# Fitting a minibinder to an arginine-rich surface of BetI

The site on the HTH-type transcriptional regulator BetI from Palleronia poses a problem of mixed chemistry. Its helices display many arginines, with leucine, isoleucine and small residues between them. A binder must cover the nonpolar surface while leaving the positive charges either paired or exposed to water.

Target sequence: MPKLGMQPIRRQALVNAAIAQVGVHGMDVTVAQIAKQAGVSTALAHHYFAGKADMFDHAMRHILREYGAAVRRELAGGGDRVQAIVAASFAPENFRSDIVAAWLTFYVQAHKSDTAARLLRIYQGRTRSNLRLGLRERGHPDPAGMAETLAALIDGVYLRAALSGRADPDAAIAQVMEVMR

Starting minibinder, 65 residues: MKEKIKELALELMPPQLKIDPEIRKLFEKRAEEYLDKVKGKSIEEAAEDLALIGFKVIDEVEKRR

A model of the two together, with the target as the first chain:
Amino acid sequence: MPKLGMQPIRRQALVNAAIAQVGVHGMDVTVAQIAKQAGVSTALAHHYFAGKADMFDHAMRHILREYGAAVRRELAGGGDRVQAIVAASFAPENFRSDIVAAWLTFYVQAHKSDTAARLLRIYQGRTRSNLRLGLRERGHPDPAGMAETLAALIDGVYLRAALSGRADPDAAIAQVMEVMR
Amino acid sequence: MKEKIKELALELMPPQLKIDPEIRKLFEKRAEEYLDKVKGKSIEEAAEDLALIGFKVIDEVEKRR
Repeated sequence: MPKLGMQPIRRQALVNAAIAQVGVHGMDVTVAQIAKQAGVSTALAHHYFAGKADMFDHAMRHILREYGAAVRRELAGGGDRVQAIVAASFAPENFRSDIVAAWLTFYVQAHKSDTAARLLRIYQGRTRSNLRLGLRERGHPDPAGMAETLAALIDGVYLRAALSGRADPDAAIAQVMEVMR
Repeated sequence: MKEKIKELALELMPPQLKIDPEIRKLFEKRAEEYLDKVKGKSIEEAAEDLALIGFKVIDEVEKRR
């Protein structure tokens, strides 16, 4: 018998609430605040997760999965791989204020959590691998070096655009792609 | 269980694993070695380990080209 639909809905609501509450409070957030945001009791939140850190780990996994989905969507369009990776980084589902704030917390948490550090390495590795492949396909003379430059620029443009309170995906993509000229 | 771990890892795996036969072959060998020995890890953790193995395999193959 498959799991009843309410449990997956409640679990996902807690993950979404963790993202939102981490965006507001950073790691000062409590299980009670996350549970309240999700519309469930603190006791029920503990049924699904071992605690705040476990919820945050699952939130990070969710964000990583959504980024992967954006990459797959852009690559399915069949165009240039470098363009696709840059576009995926600024896709609307990845370019929201709560997601940006969660990424900032994620970077901080990577100094304190083996799980967070490993998830960050997976994110960075996938982005760099895609960029190196795309740069080789374009015949770039230094694919590894340019991939590092592009990855750093994507992170910088992403952070600055989102923190300004005005996200313009097309402008962000154009800014990053300018270094390819 | 191994199949579920591999399914979860697909969402995290680097693109070269799909398109480069040499990388894919080496990865499959190393992934099976890992899965034969893995203990005490959740399905998510094991999938993450497979993704990291994939990055190492890519680096190894690309370095010798």

Every structure and every effect on binding described here comes from computation rather than measurement. Each mutant is made from the running best, initially the starting design, and compared with it. Target residues are labelled as such; all others belong to the binder.

## 1. E48W

E48, on helix 4, forms salt bridges with target R61 and R118 and rests against target L119 and I122. As long as E48W is included, the binder is predicted to underperform the running best. Tryptophan lies against target R61, T115, L119 and I122 but cannot pair with a charge, which probably explains the loss. The glutamate stays.

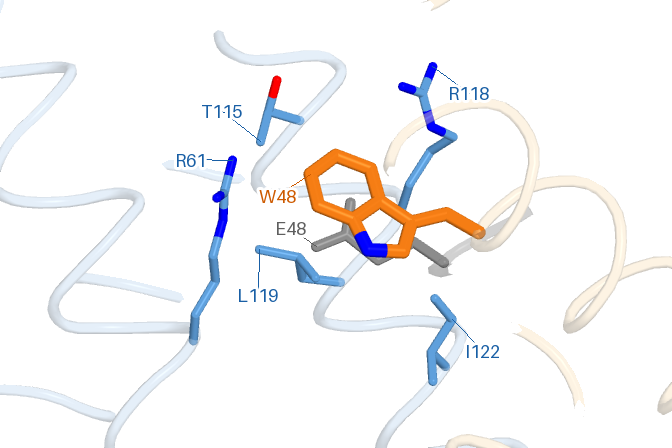
E48W, with the old side chain gray, the new one orange, and target R61, T115, R118, L119 and I122 blue. Here and below, any dashes link polar atoms that lie close in one sampled model; the text goes by what most predictions agree on, which may be fewer bonds.

## 2. L12A

L12, on helix 1, leans on target I122. With L12A in place, the binder roughly matches the running best in predicted affinity. Alanine only grazes target I122 and R126, suggesting that the leucine contributes little in this setting. The change is not adopted.

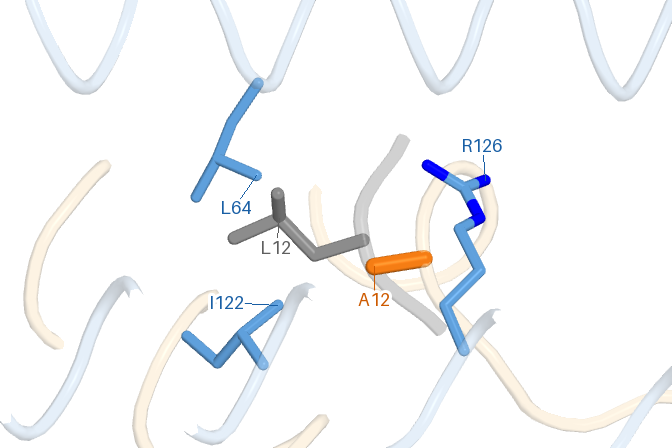
L12A beside target L64, I122 and R126.

## 3. D59N

D59, on helix 4, pairs its charge with target R132. In the event of D59N, predicted affinity stays about the same. The neutral asparagine finds no lasting partner, so the salt bridge seems to be worth little, perhaps because water competes for it. D59 is retained.

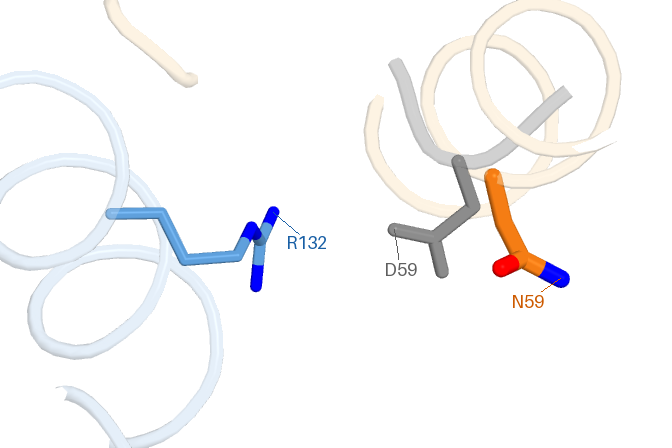
D59N beside target R132.

## 4. E45H

E45, on helix 4, makes a backbone hydrogen bond to target R118. Carrying E45H, the mutant is predicted to be a stronger binder than the running best, and replaces it.

Histidine hydrogen-bonds to target R118 and lies against it. E48 and L52 also settle against that arginine, while D49 loses its salt bridge to it. Arginine offers a flat head and a hydrocarbon stem as well as a charge, and closer packing around them may account for the gain.

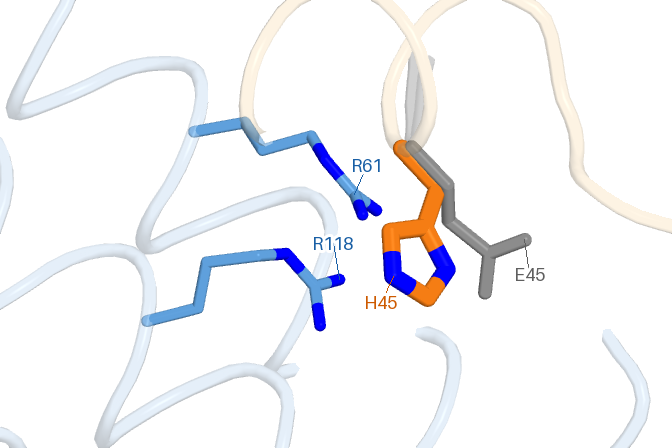
E45H with target R61 and R118.

## 5. E11D and L52F

E11, on helix 1, has a salt bridge to target R65 and backbone hydrogen bonds to target R72 and R126. L52, on helix 4, covers target R118, R121 and I122. For E11D with L52F, the computed verdict is a roughly equivalent binder.

The shorter aspartate pairs with target R72 instead and touches target G68, while phenylalanine keeps leucine's partners. D49 regains its salt bridge and D59 loses its own. Gains and losses may cancel, and neither change is kept.

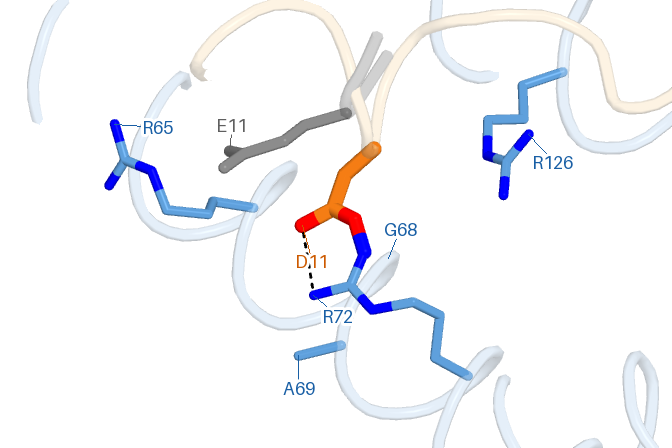
E11D with target R65, G68, A69, R72 and R126.

## 6. L8Q and E11M

On helix 1, L8 only brushes target R65, the salt-bridge partner of E11. As long as L8Q and E11M are included, the binder is expected to fall behind the running best.

Q8 makes no stable contact. M11 keeps the backbone hydrogen bonds and lies along target R72, but forms no salt bridge. The missing charge is a plausible cause, though L8Q may contribute. Both changes are dropped.

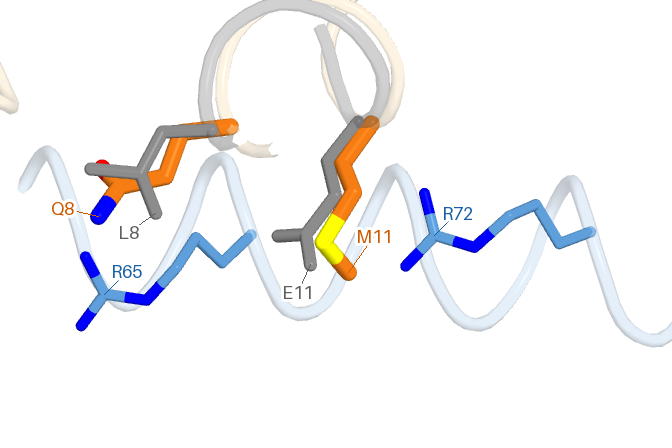
E11M and L8Q with target R65 and R72.

## 7. L12A in the H45 background

In the running best, L12 now touches target L64 as well as I122. With L12A in place, the modelled binder underperforms the running best. Alanine scarcely reaches the target, and F55 loses contact with target I122.

Leucine stays. Its wider nonpolar contact here may explain why a change that was neutral in mutant 2 now carries a cost.

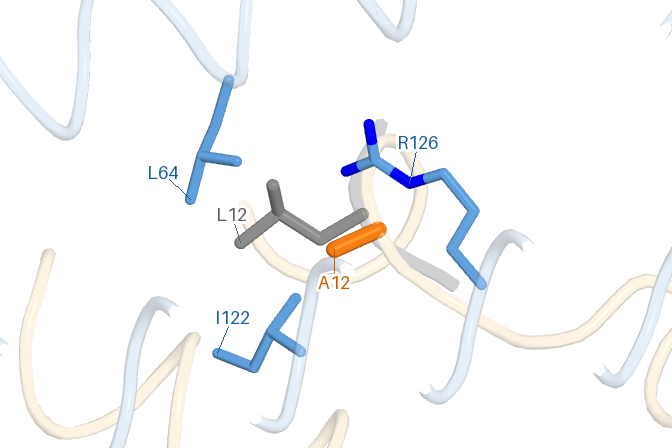
L12A with target L64, I122 and R126.

## 8. I19K and F55M

I19, on helix 2, touches target L133, and F55, on helix 4, lies over target I122, G125 and R126. With I19K and F55M together, affinity is predicted to increase, and this mutant becomes the running best.

Both new side chains keep those partners, and K19 also comes near the like charge of target R81. Flexible methionine may fit better, but the contacts do not explain the gain, and neither change can be credited alone.

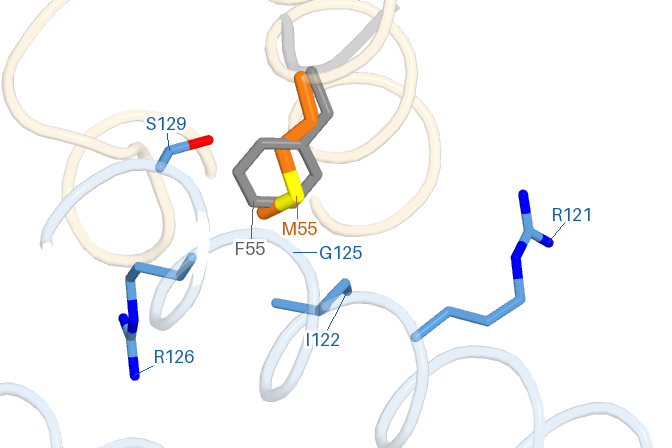
F55M with target R121, I122, G125, R126 and S129.

## 9. E11D and E48K

E11 pairs with target R65, and E48 with target R61 and R118. Carrying E11D and E48K, the mutant is predicted to be a far weaker binder than the running best, and is discarded.

It cannot be placed reliably on the target, so its contacts are unknown. Since E11D is tolerated in mutant 5, suspicion falls on E48K, which puts a positive charge where an acid joined neighbouring arginines.

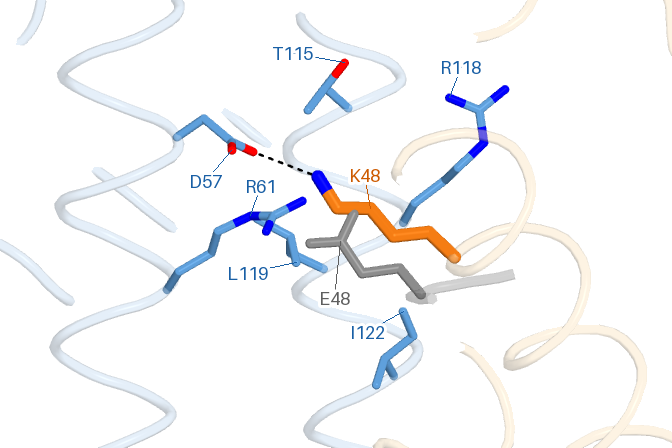
E48K with target D57, R61, T115, R118, L119 and I122.

## 10. P14Y and L52H

P14, in a loop, sits against target R126 and S129, while L52 covers target R118, R121 and I122. For P14Y with L52H, the computed verdict is a greatly impaired binder.

Tyrosine adds contact with target G125, but histidine retains only target R121, and M55 parts from target I122. Poorer burial of that isoleucine could be responsible, as could the loss of proline's rigidity. Neither change is carried forward.

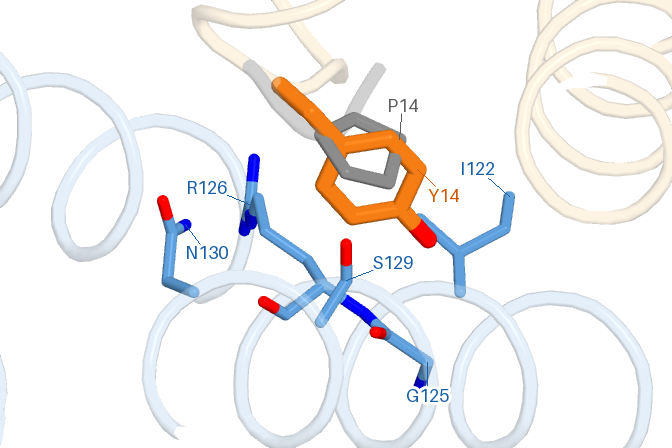
P14Y with target I122, G125, R126, S129 and N130.

## 11. D36N

D36, on helix 3, has no persistent contact with the target. As long as D36N is included, predicted binding tracks the running best closely. Asparagine is equally unengaged, as befits a position away from the interface, and D36 remains.

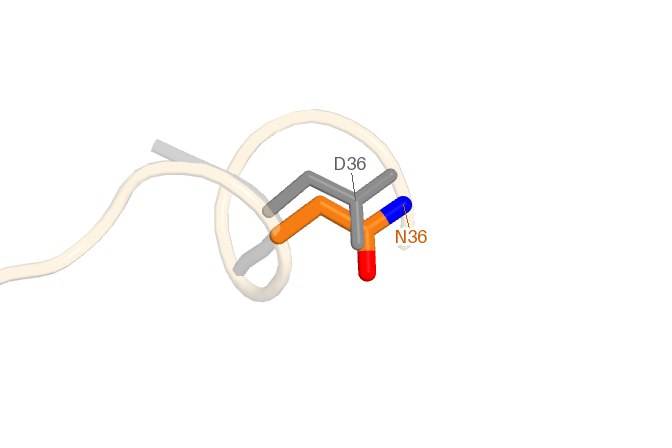
D36N, with no target residue near enough to be drawn.

## 12. E11N and L52F

E11 has its salt bridge to target R65 and a backbone hydrogen bond to target R126; L52 spans target R118, R121 and I122. With E11N and L52F in place, the binder is predicted to fall far below the running best, which stands.

N11 makes only a backbone hydrogen bond to target R72, F52 touches only target R121, and L12 leaves target I122. L52F is tolerated in mutant 5, where position 11 remains acidic, so the lost charge may matter. However, the backgrounds also differ at positions 19 and 55.

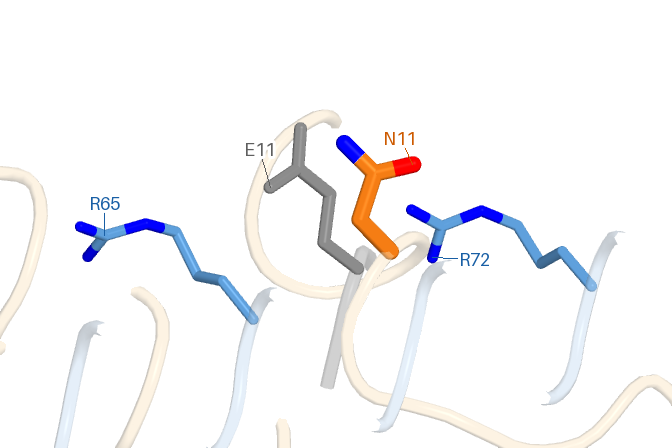
E11N with target R65 and R72.

## 13. L12F

L12 rests against target L64 and I122. In the event of L12F, affinity is expected to decrease. Phenylalanine keeps these partners and adds target R65, but P14 loses contact with target R126. The larger ring may displace the adjoining loop. Leucine is kept.

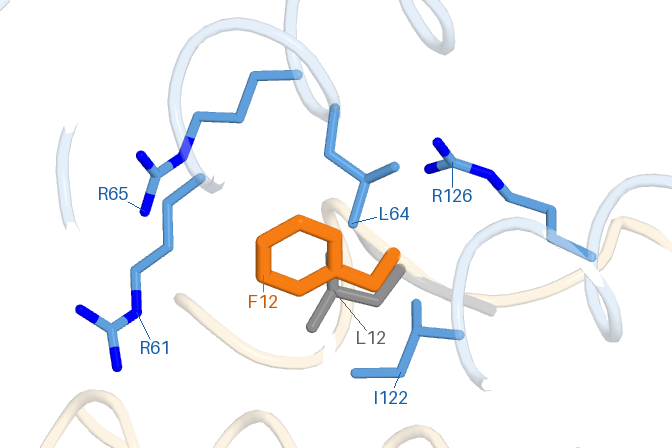
L12F with target R61, L64, R65, I122 and R126.

## 14. D49E and A51M

On helix 4, D49 only skims target R118, and A51 hardly reaches target I122. Carrying D49E and A51M, the mutant is predicted to bind far more weakly than the running best.

The longer side chains now press against those residues, but E11 loses its bonds to target R65 and R126, and L12 leaves target L64. Added bulk on helix 4 may lever helix 1 out of place. Both changes are set aside.

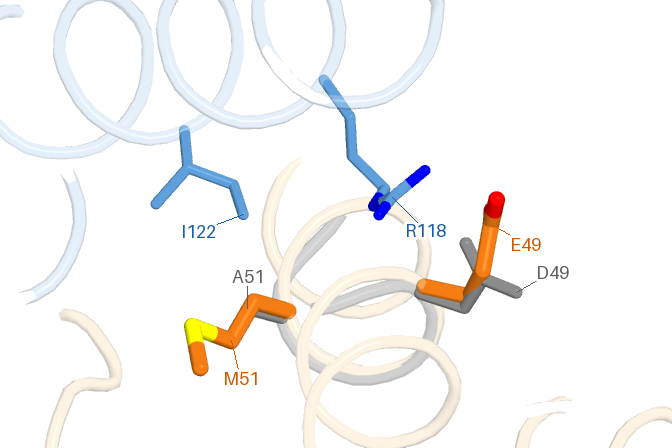
A51M and D49E with target R118 and I122.

## 15. K19Q and I58M

K19 touches target L133 and lies near target R81, while I58, on helix 4, grazes target S129 and R132. For K19Q with I58M, the computed verdict is an impaired binder.

Q19 has no lasting contact, M58 remains marginal, and P15 exchanges target N130 for L75. Lost packing at position 19 may outweigh any relief from repulsion, though the changes are not tested separately. Neither is kept.

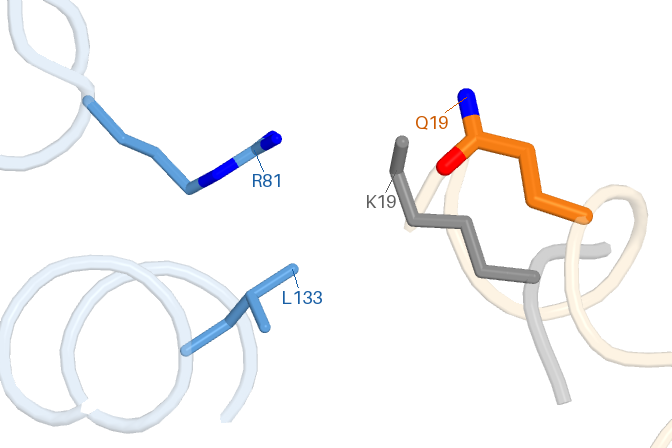
K19Q with target R81 and L133.

## 16. Q16E

Q16, on helix 2, hydrogen-bonds to the backbone of target S129 and nestles against target S129 and L133. As long as Q16E is included, the binder is predicted to trail the running best.

Glutamate hydrogen-bonds to target S129 but loses the backbone bond and the packing. Unlike an amide, a carboxylate cannot donate a hydrogen bond to a backbone carbonyl, which may explain the cost. The change is dropped.

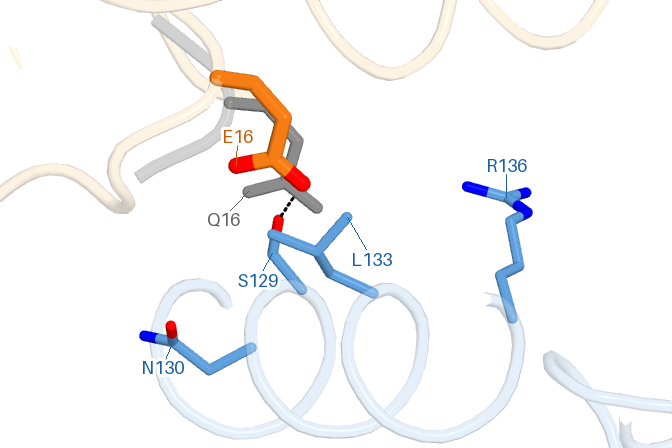
Q16E with target S129, N130, L133 and R136.

## 17. M13S and Q16R

The loop residue M13 just brushes target R126, while Q16 engages target S129 and L133. With M13S and Q16R in place, the binder is predicted to outperform the running best, and both changes are kept.

S13 remains peripheral. R16 preserves the backbone bond to target S129 and the contact with target L133, and adds another hydrogen bond to the serine. This may outweigh the nearby like charges of target R132 and R136. M13S could also contribute, since its neighbour L12 trades packing against target I122 for a backbone hydrogen bond to target R126.

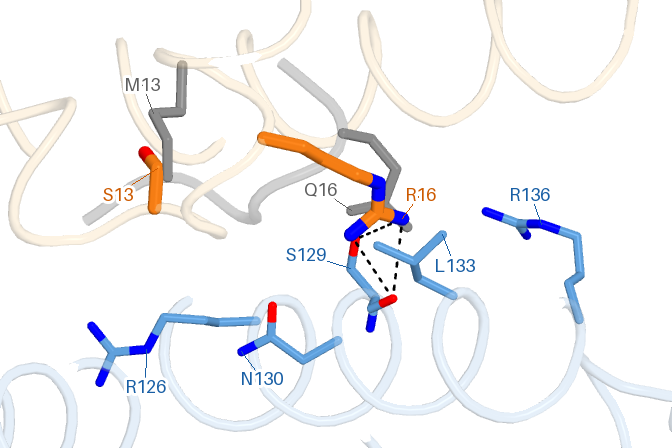
Q16R and M13S with target R126, S129, N130, L133 and R136.

## The resulting design

Mutant 17 is the overall best. It carries M13S, Q16R, I19K, E45H and F55M, and its predicted binding is far better than that of the starting design.

Final sequence: MKEKIKELALELSPPRLKKDPEIRKLFEKRAEEYLDKVKGKSIEHAAEDLALIGMKVIDEVEKRR

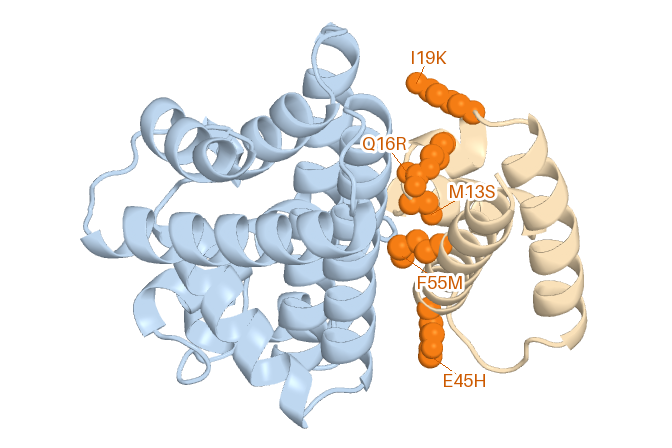
The final complex, with the target pale blue, the binder pale orange, and side chains that differ from the start as orange spheres.

## What this target wants from a binder

The predictions favor an interface centred on helix 4. An acid at position 48 pairs with target R61 and R118, and histidine at 45, the only change to improve predicted binding in isolation, also engages target R118. Moderately sized nonpolar side chains, L52 and M55, cover the surface around target I122. Farther along, D59 and E62 pair with target R132 and R136, although the charge at 59 appears dispensable.

Beside this core, the predictions favor leucine at 12 and a long hydrogen-bond donor at 16 that reaches target S129 and L133. Paired changes also suggest keeping an acid at 11, proline at 14 and lysine at 19.

They disfavor removing the acid at 48, shrinking or enlarging L12, and, on the evidence of paired changes, adding bulk at 49 and 51 or polarity at 52. They also disfavor an acid at 16: even among so many arginines, negative charge appears to help only where it suits the local packing and hydrogen bonds.